Mutations in a minibinder against an acyl-CoA thioesterase

The target is an acyl-CoA thioesterase from unclassified Bacteroidota.

Target sequence: MEFKKELEDFTHIIKIPIRYNDMDTFGHVNNKAYLSYLEEARIDFHKKVFNWNGKLDFNAVVAKIEINYLKPVFYGDTLYAYTRLSNIGNKSFEITTVFVVEKTDSKLIKVSDSKVVLVTIDLKTGKTAIISETEREKLEPLLNSKS

Starting binder sequence: QLSRSIRRLYRRMMRARRAVASELGVPLEDIEVESFFPLPLKGGEPEVELDIKLAGKTIVFEAKEMKKILKKYRAERKASGEESEEEEEEEEEQ

This is the structural model for those sequences.
């Protein structure tokens, strides 16, 4: 059994700015804060992959989010989100995001993983749309990339 | 357990951070990585984009600039005799 596909698939890292308001009463990052972290990760992914400028003309909507919470994260932790494209359909694509805390000796601890399914929409009609050839050409290399 | 892809990408990000610190002439700890994105390989030297925070400002290093910085950094380390196992690993993966 080889996990070579998994090893070659992650292509995108962002630092997650943990805010004091993200804490729950136990001093851990609240589970709901991860939705904001996932939004930051997919905005930057979209920006880098599609050269998107951040305006409200984003042509995909979130259809499904799946999150596993593996270990607590504390205020002051150095948190990164590692993102890869994990699937492409006709009208949708899936990104996988793994959250990793970096400790002081460069020790990396997986603290959460997630999958987000995005569905492409036609901005003029609001209806679902097939991923355009231009968009597909930008996405498909990410499935086969080495990181 | 953390995948090899994530560990490799982390090492590449940290190498890019070190290269930028060297290029800018600032201590490594002054550079905070905000985003790291290796572009898909097309049978050549890998290209990356790096966004950093330095002195409260975001600085974007696009693929062309990062390619020059990384090439210069690699050459400087070879000249000093400081070539590392990390650099050998990257050569094996190409």
């Amino acid at each position: 059994m080889e996990f070579k596909k998994e090893l070659e698939d992650f292509t995108h890292i962002i630092k997650i700015p943990i805010r004091y308001n993200d804490m729950d009463t136990f001093g851990h990052v609240n589970n709901k804060a991860y939705l904001s972290y996932l939004e930051e990760a997919r905005i930057d992914f979209h920006k880098k992959v599609f050269n998107w400028n951040g305006k409200l003309d984003f042509n995909a909507v979130v259809a499904k989010i799946e999150i596993n919470y593996l270990k607590p994260v504390f205020y002051g932790d150095t948190l990164y989100a590692y993102t890869r494209l994990s699937n492409i359909g006709n009208k949708s694509f899936e990104i996988t995001t793994v959250f990793v805390v970096e400790k002081t000796d460069s020790k990396l601890i997986k603290v959460s993983d997630s999958k987000v399914v995005l569905v492409t929409i036609d901005l003029k009609t609001g209806k679902t749309a097939i991923i355009s050839e231009t968009e597909r050409e930008k996405l498909e290399p990410l499935l086969n990339s080495k990181s | 357990q953390l995948s090899r892809s994530i560990r490799r990408l982390y090492r590449r990000m940290m190498r890019a951070r070190r290269a930028v610190a060297s290029e800018l002439g600032v201590p490594l700890e002054d550079i905070e990585v905000e985003s790291f994105f290796p572009l898909p390989l097309k049978g050549g030297e890998p290209e990356v984009e790096l966004d950093i925070k330095l002195a409260g400002k975001t600085i974007v290093f696009e693929a062309k600039e990062m390619k020059k910085i990384l090439k210069k950094y690699r050459a400087e380390r070879k000249a000093s005799g400081e070539e590392s196992e990390e650099e050998e690993e990257e050569e094996e993966e190409q």

All structures here are computed, and each change in binding reflects how a structure prediction model rates that variant's interface, not a measurement.

1. We begin with I6T, in the binder's first helix, and predicted affinity is lower than for the starting design, our first template. Ile6 lies against the target's Phe10, Tyr82 and Val98, whereas threonine keeps only Tyr82. Nearby binder residues loosen too: Ser5 loses its hydrogen bond to the backbone of target Phe10, Leu9 its contact with Thr11, and Tyr10 its hydrogen bond to Ser106. A smaller, more polar side chain probably fills this hydrophobic patch too poorly to steady the helix. We keep isoleucine.

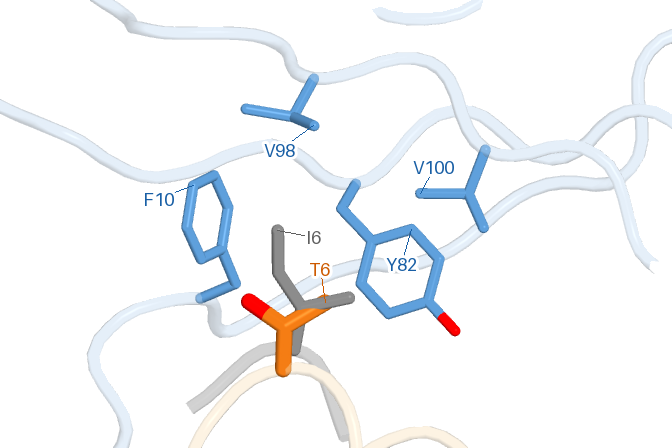
I6T beside the target's Phe10, Tyr82, Val98 and Val100, with the old side chain in gray, the new one in orange and target residues in blue. Here and below, any dashes link polar atoms that lie close in one sampled model; the text goes by what most predictions agree on, which may be fewer bonds.

2. One turn along the helix, L9F is strongly disfavored by the calculation. Binder Leu9 nestles among the target's Phe10, Thr11, Ile13 and Tyr82. With phenylalanine, the model cannot place the binder reliably, so we have no new contacts to read. A plausible inference is that the rigid ring is too bulky for this space. The template stays as it is.

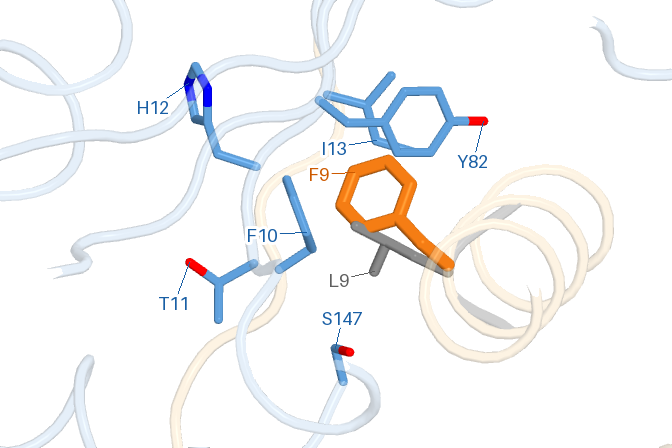
L9F overlaid on the template's pose, near target Phe10, Thr11, His12, Ile13 and Tyr82.

3. Now take S35V, in the binder's first strand. This design is far less likely to bind, by the model. Ser35 hydrogen bonds to Asp44 and Lys48 on a target helix, and the valine variant has no dependable docked position. Valine generally suits a strand, but it has no hydroxyl to offer, and it would presumably push a branched, nonpolar group against these charges. Serine stays.

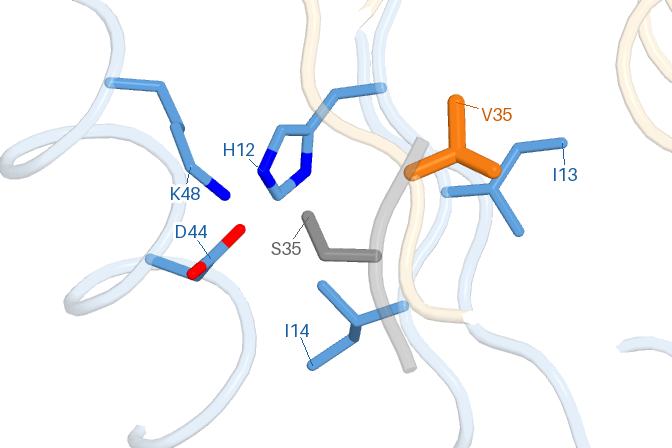
S35V superimposed on the template's pose, with target His12, Ile13, Ile14, Asp44 and Lys48.

4. Back on the first helix, Y10R scores above the template. Binder Tyr10 rests on the target's Tyr82, Glu102, Ser106 and Leu108, and hydrogen bonds to Glu102 and Ser106. Arginine gives up Ser106, but still lies along Tyr82 and Leu108 and now forms a salt bridge with Glu102. Next door, binder Leu9 picks up target His12. Arginine seems to suit a mixed surface like this one, with its long stem on the nonpolar part and its charged tip at the acid. This design becomes the template.

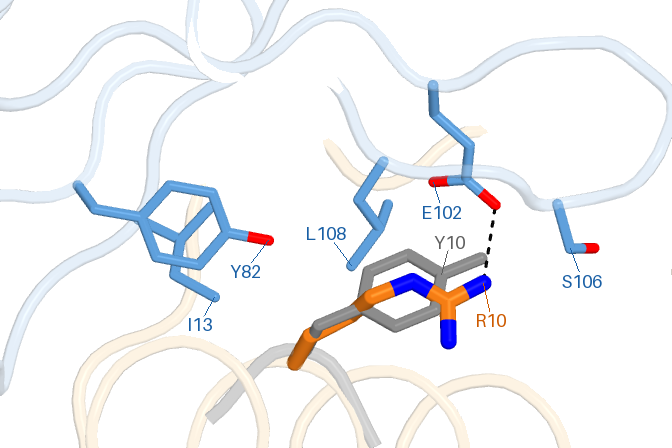
Y10R among the target's Ile13, Tyr82, Glu102, Ser106 and Leu108.

5. The combination M13E+E32K+E34P is predicted to diminish binding sharply. No trustworthy pose emerges, so we reason from the template. There, binder Met13 covers the target's Ile13 and Tyr80, Glu32 forms a salt bridge with target Lys15, and Glu34 pairs with that same lysine, backbone to backbone. Each mutation could do harm: glutamate brings charge to a hydrophobic contact, lysine turns attraction into repulsion, and proline lacks the amide hydrogen used in strand pairing. We cannot apportion the blame, and none is carried forward.

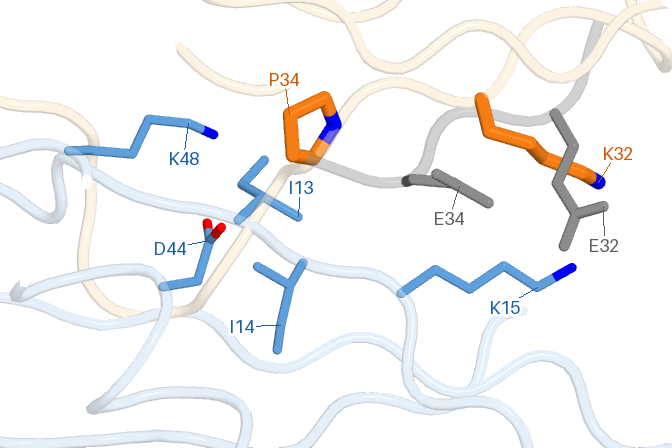
E34P and E32K laid over the template's pose, alongside target Ile13, Ile14, Lys15, Asp44 and Lys48.

6. With L9N, predicted affinity is higher. In the template, binder Leu9 touches the target's Phe10, Thr11, His12 and Ile13. Asparagine keeps the Thr11 contact and hydrogen bonds to target Asp9 and the backbone of Phe10. Farther off, binder Phe37 gains contacts with target Phe45 and Val49, and binder Leu39 with Lys48. Set beside the phenylalanine result, this suggests that the site rewards a compact side chain able to bond with the target's loop, more than it rewards hydrophobic bulk. Asn9 joins Arg10 in the template.

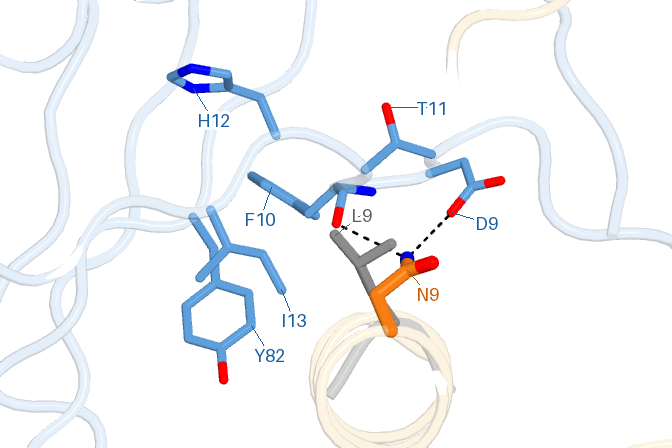
L9N with the target's Asp9, Phe10, Thr11, His12, Ile13 and Tyr82.

7. Next comes R10H+E34L+P38A, which is favored by the calculation over the template. Binder His10 trades arginine's salt bridge for hydrogen bonds to the target's Glu102 and Tyr82, stays against Tyr82 and Leu108, and adds Tyr80. Leu34 preserves the backbone pairing that glutamate had with target Lys15. Ala38 touches target Thr11, as proline did, but also makes a backbone hydrogen bond with it, plausibly because alanine has a free amide hydrogen. There are losses as well: binder Asn9 leaves Thr11, and Phe37 leaves Phe45 and Val49. The longer strand pairing and the histidine's fit may both help, but neither is tested alone. All three mutations enter the template.

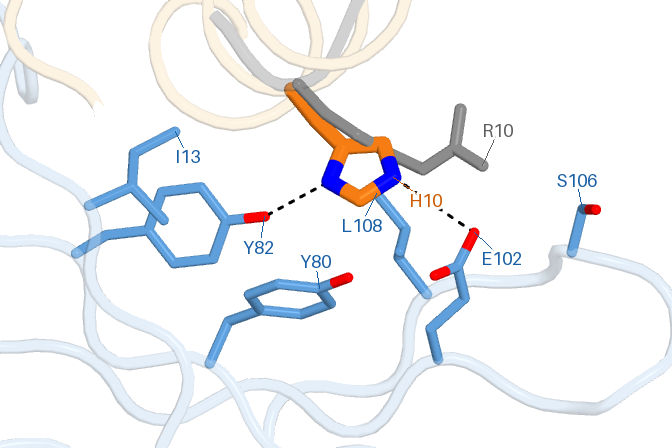
R10H surrounded by target Ile13, Tyr80, Tyr82, Glu102, Ser106 and Leu108.

8. E62N leaves predicted affinity essentially unchanged. Binder position 62 is in a loop, and neither glutamate nor asparagine makes a lasting contact with the target, so the lost charge has no evident partner to miss. We retain the template.

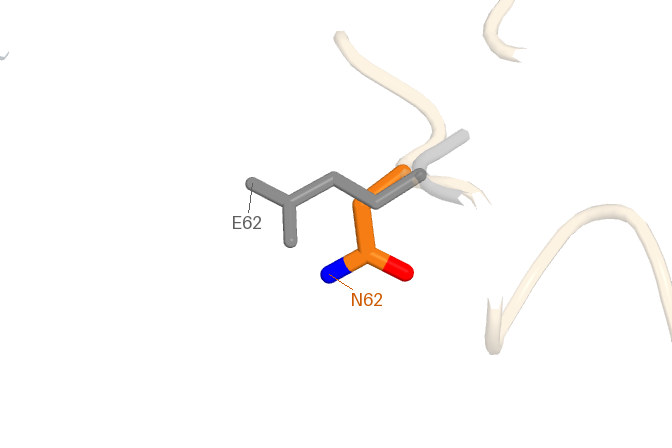
E62N, with no target residue near enough to be drawn.

9. L39K scores about level with the template. This binder loop position lies just beyond the first strand. Although Leu39 reached target Lys48 in design 6, it has no stable contact in the present template, and lysine finds none either. Leucine remains.

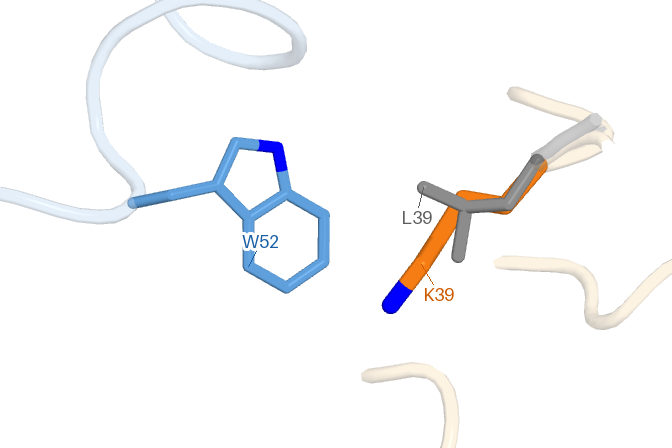
L39K and the target's Trp52.

10. For E87Q, the calculation shows no real preference. The residue belongs to the binder's acidic tail and does not engage the target as either an acid or an amide, which probably explains the indifference. The mutation is not kept.

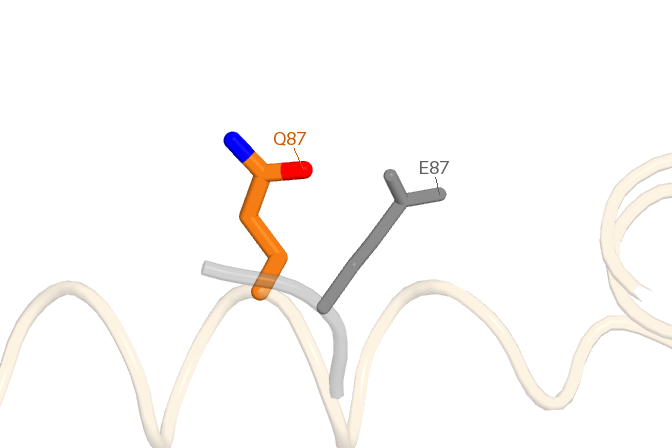
E87Q, with the old binder laid onto the new pose and no target residue within drawing range.

11. E90A is about as likely to bind as the template, by the model. Neither side chain at this tail position settles on the target. At the binder's other end, Ser3 gains a hydrogen bond to target Glu8 while Leu2 slips off Val100, changes with no obvious link to the mutation. We stay with glutamate.

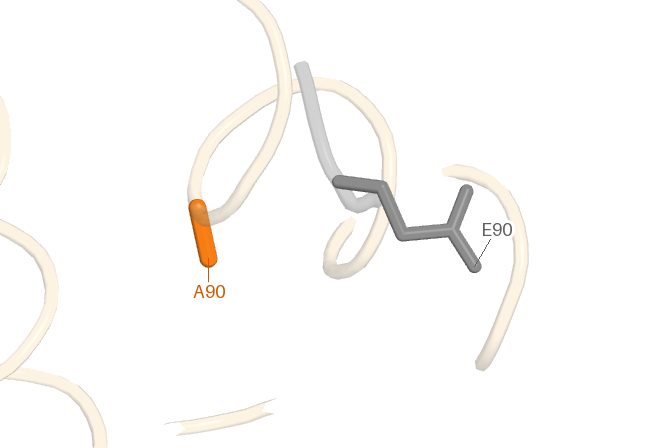
E90A, with the old binder superimposed on the new pose and no target residue close enough to show.

12. With E83P, predicted binding again holds steady. Proline restricts the backbone, but this stretch of binder loop has no persistent target contact before or after, and there is no strand pairing with the target to interrupt. The template is unchanged.

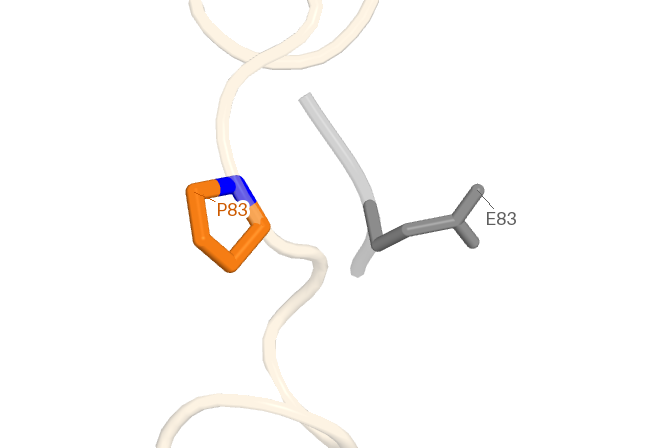
E83P, with no target residue in drawing distance.

13. In the first strand, F37L makes little difference to predicted affinity. Binder Phe37 sits against the target's Thr11, His12, Lys48 and Leu142; leucine keeps the first three and exchanges Leu142 for Val49. On the binder's helix, Asn9 switches its hydrogen bond from the side chain of target Asp9 to its backbone, Arg8 loses a salt bridge with Asp9, and Ser5 loses its bond to the Phe10 backbone. Despite that rearrangement, a sizeable hydrophobic residue seems to serve at 37 without being aromatic. We keep phenylalanine.

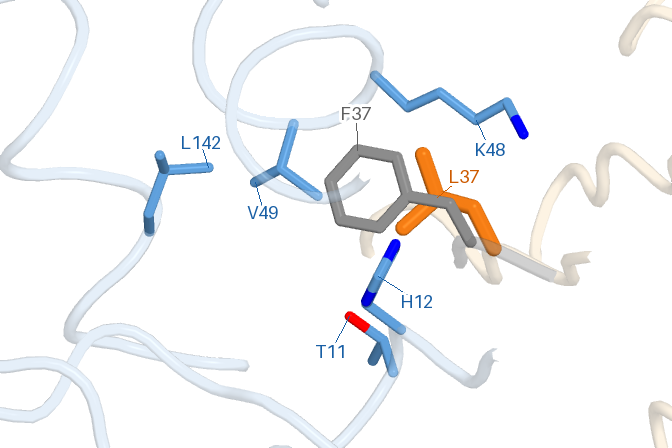
F37L against target Thr11, His12, Lys48, Val49 and Leu142.

14. E32R+L34G+S35N scores far below the template, and the binder shifts on the target. Binder Arg32 loses glutamate's salt bridge to target Lys15. Gly34 still pairs with the Lys15 backbone, though glycine tends to destabilize strands. Asn35 presses against target Ile14 and Asp44 and bonds to Asp44, but no longer to Lys48. On the helix, Ser5, Arg8 and Asn9 change as in design 13, and binder Arg12 gains a salt bridge with target Glu8. Since those same helix losses were tolerated before, the strand is the likelier culprit, although we cannot single out a mutation. All three are dropped.

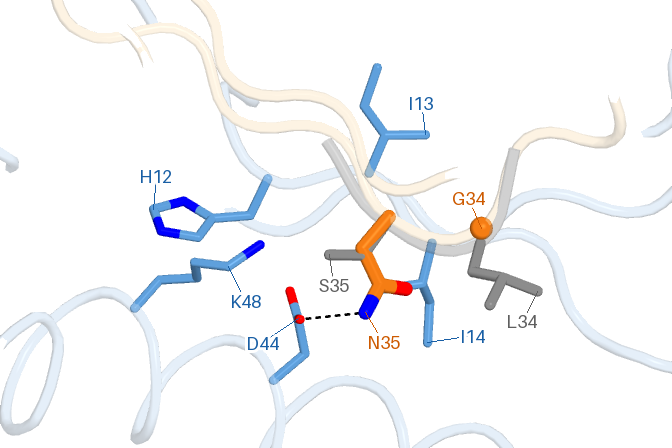
S35N and L34G next to the target's His12, Ile13, Ile14, Asp44 and Lys48.

15. M14E+L39K+V60S is neither favored nor disfavored by the calculation. Binder Met14, on the first helix, only grazes the target's Tyr80 and Glu102, and glutamate here puts a like charge near Glu102. Loop position 39 and position 60 in the third strand stay clear of the target, while binder Pro40 loses touch with target Pro141. Any repulsion appears mild, perhaps because position 14 is at the rim of the interface. The template stands.

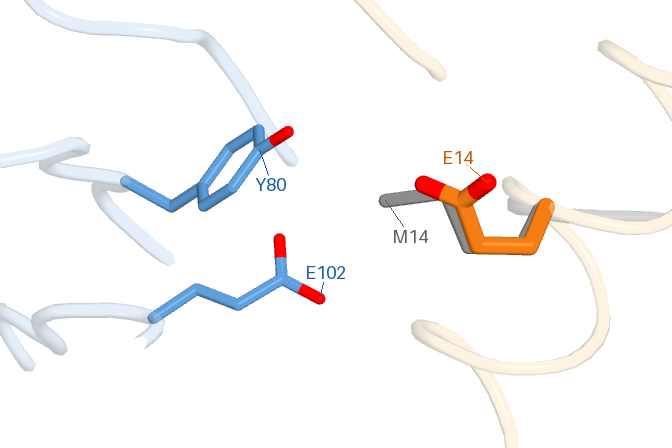
M14E near target Tyr80 and Glu102.

16. P40N is predicted to leave binding much as it is. Binder Pro40, in the loop after the first strand, leans on the target's Pro141 and Leu142, and asparagine holds on to neither. Binder Phe37 also moves from Leu142 to Val49. These peripheral contacts apparently contribute little, and we keep proline.

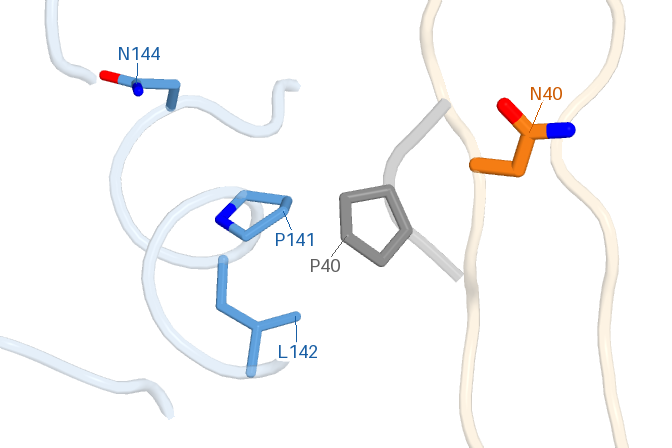
P40N beside the target's Pro141, Leu142 and Asn144.

The best design overall is design 7, which differs from the start by L9N+Y10H+E34L+P38A. It scores far above the starting binder, and the model is confident of its interface.

Final binder sequence: QLSRSIRRNHRRMMRARRAVASELGVPLEDIEVLSFFALPLKGGEPEVELDIKLAGKTIVFEAKEMKKILKKYRAERKASGEESEEEEEEEEEQ

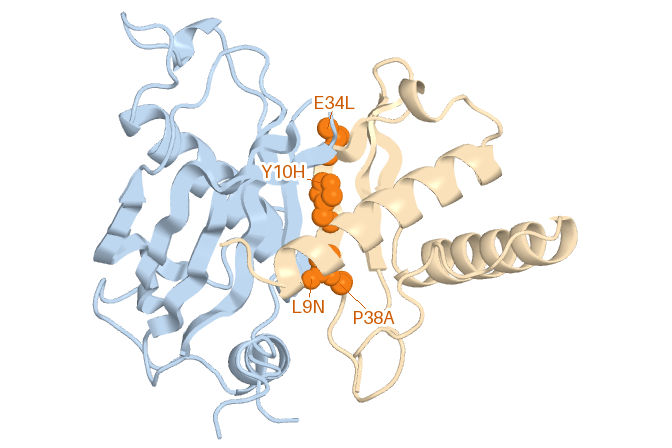
The whole final complex, with the target in pale blue, the binder in pale orange and side chains that differ from the start as orange spheres.

So what does this target want? The predictions favor a helix and a strand working together. On the binder's helix, they favor hydrophobic isoleucine at 6 against target Phe10, Tyr82 and Val98, and a compact hydrogen-bonding residue at 9 for target Asp9 and the Phe10 backbone. At 10, they favor a side chain that lies on Tyr82 and Leu108 while engaging Glu102, as arginine and histidine do. Binder Leu2 and Met13 add nonpolar contacts, though neither is tested alone.

On the strand, the favored design pairs the backbones of binder residues 34, 36 and 38 with target Lys15, Ile13 and Thr11. It keeps an acid at 32 for Lys15, serine at 35 for Asp44 and Lys48, and a hydrophobic residue at 37, where phenylalanine and leucine score alike.

The calculations argue against threonine at 6, phenylalanine at 9 and valine at 35. Positive charge at 32, proline or glycine at 34, glutamate at 13 and asparagine at 35 also deserve caution, although they appear only in disfavored combinations. The mutations tried at binder positions 39, 40 and 62 and in the acidic tail hardly move predicted affinity.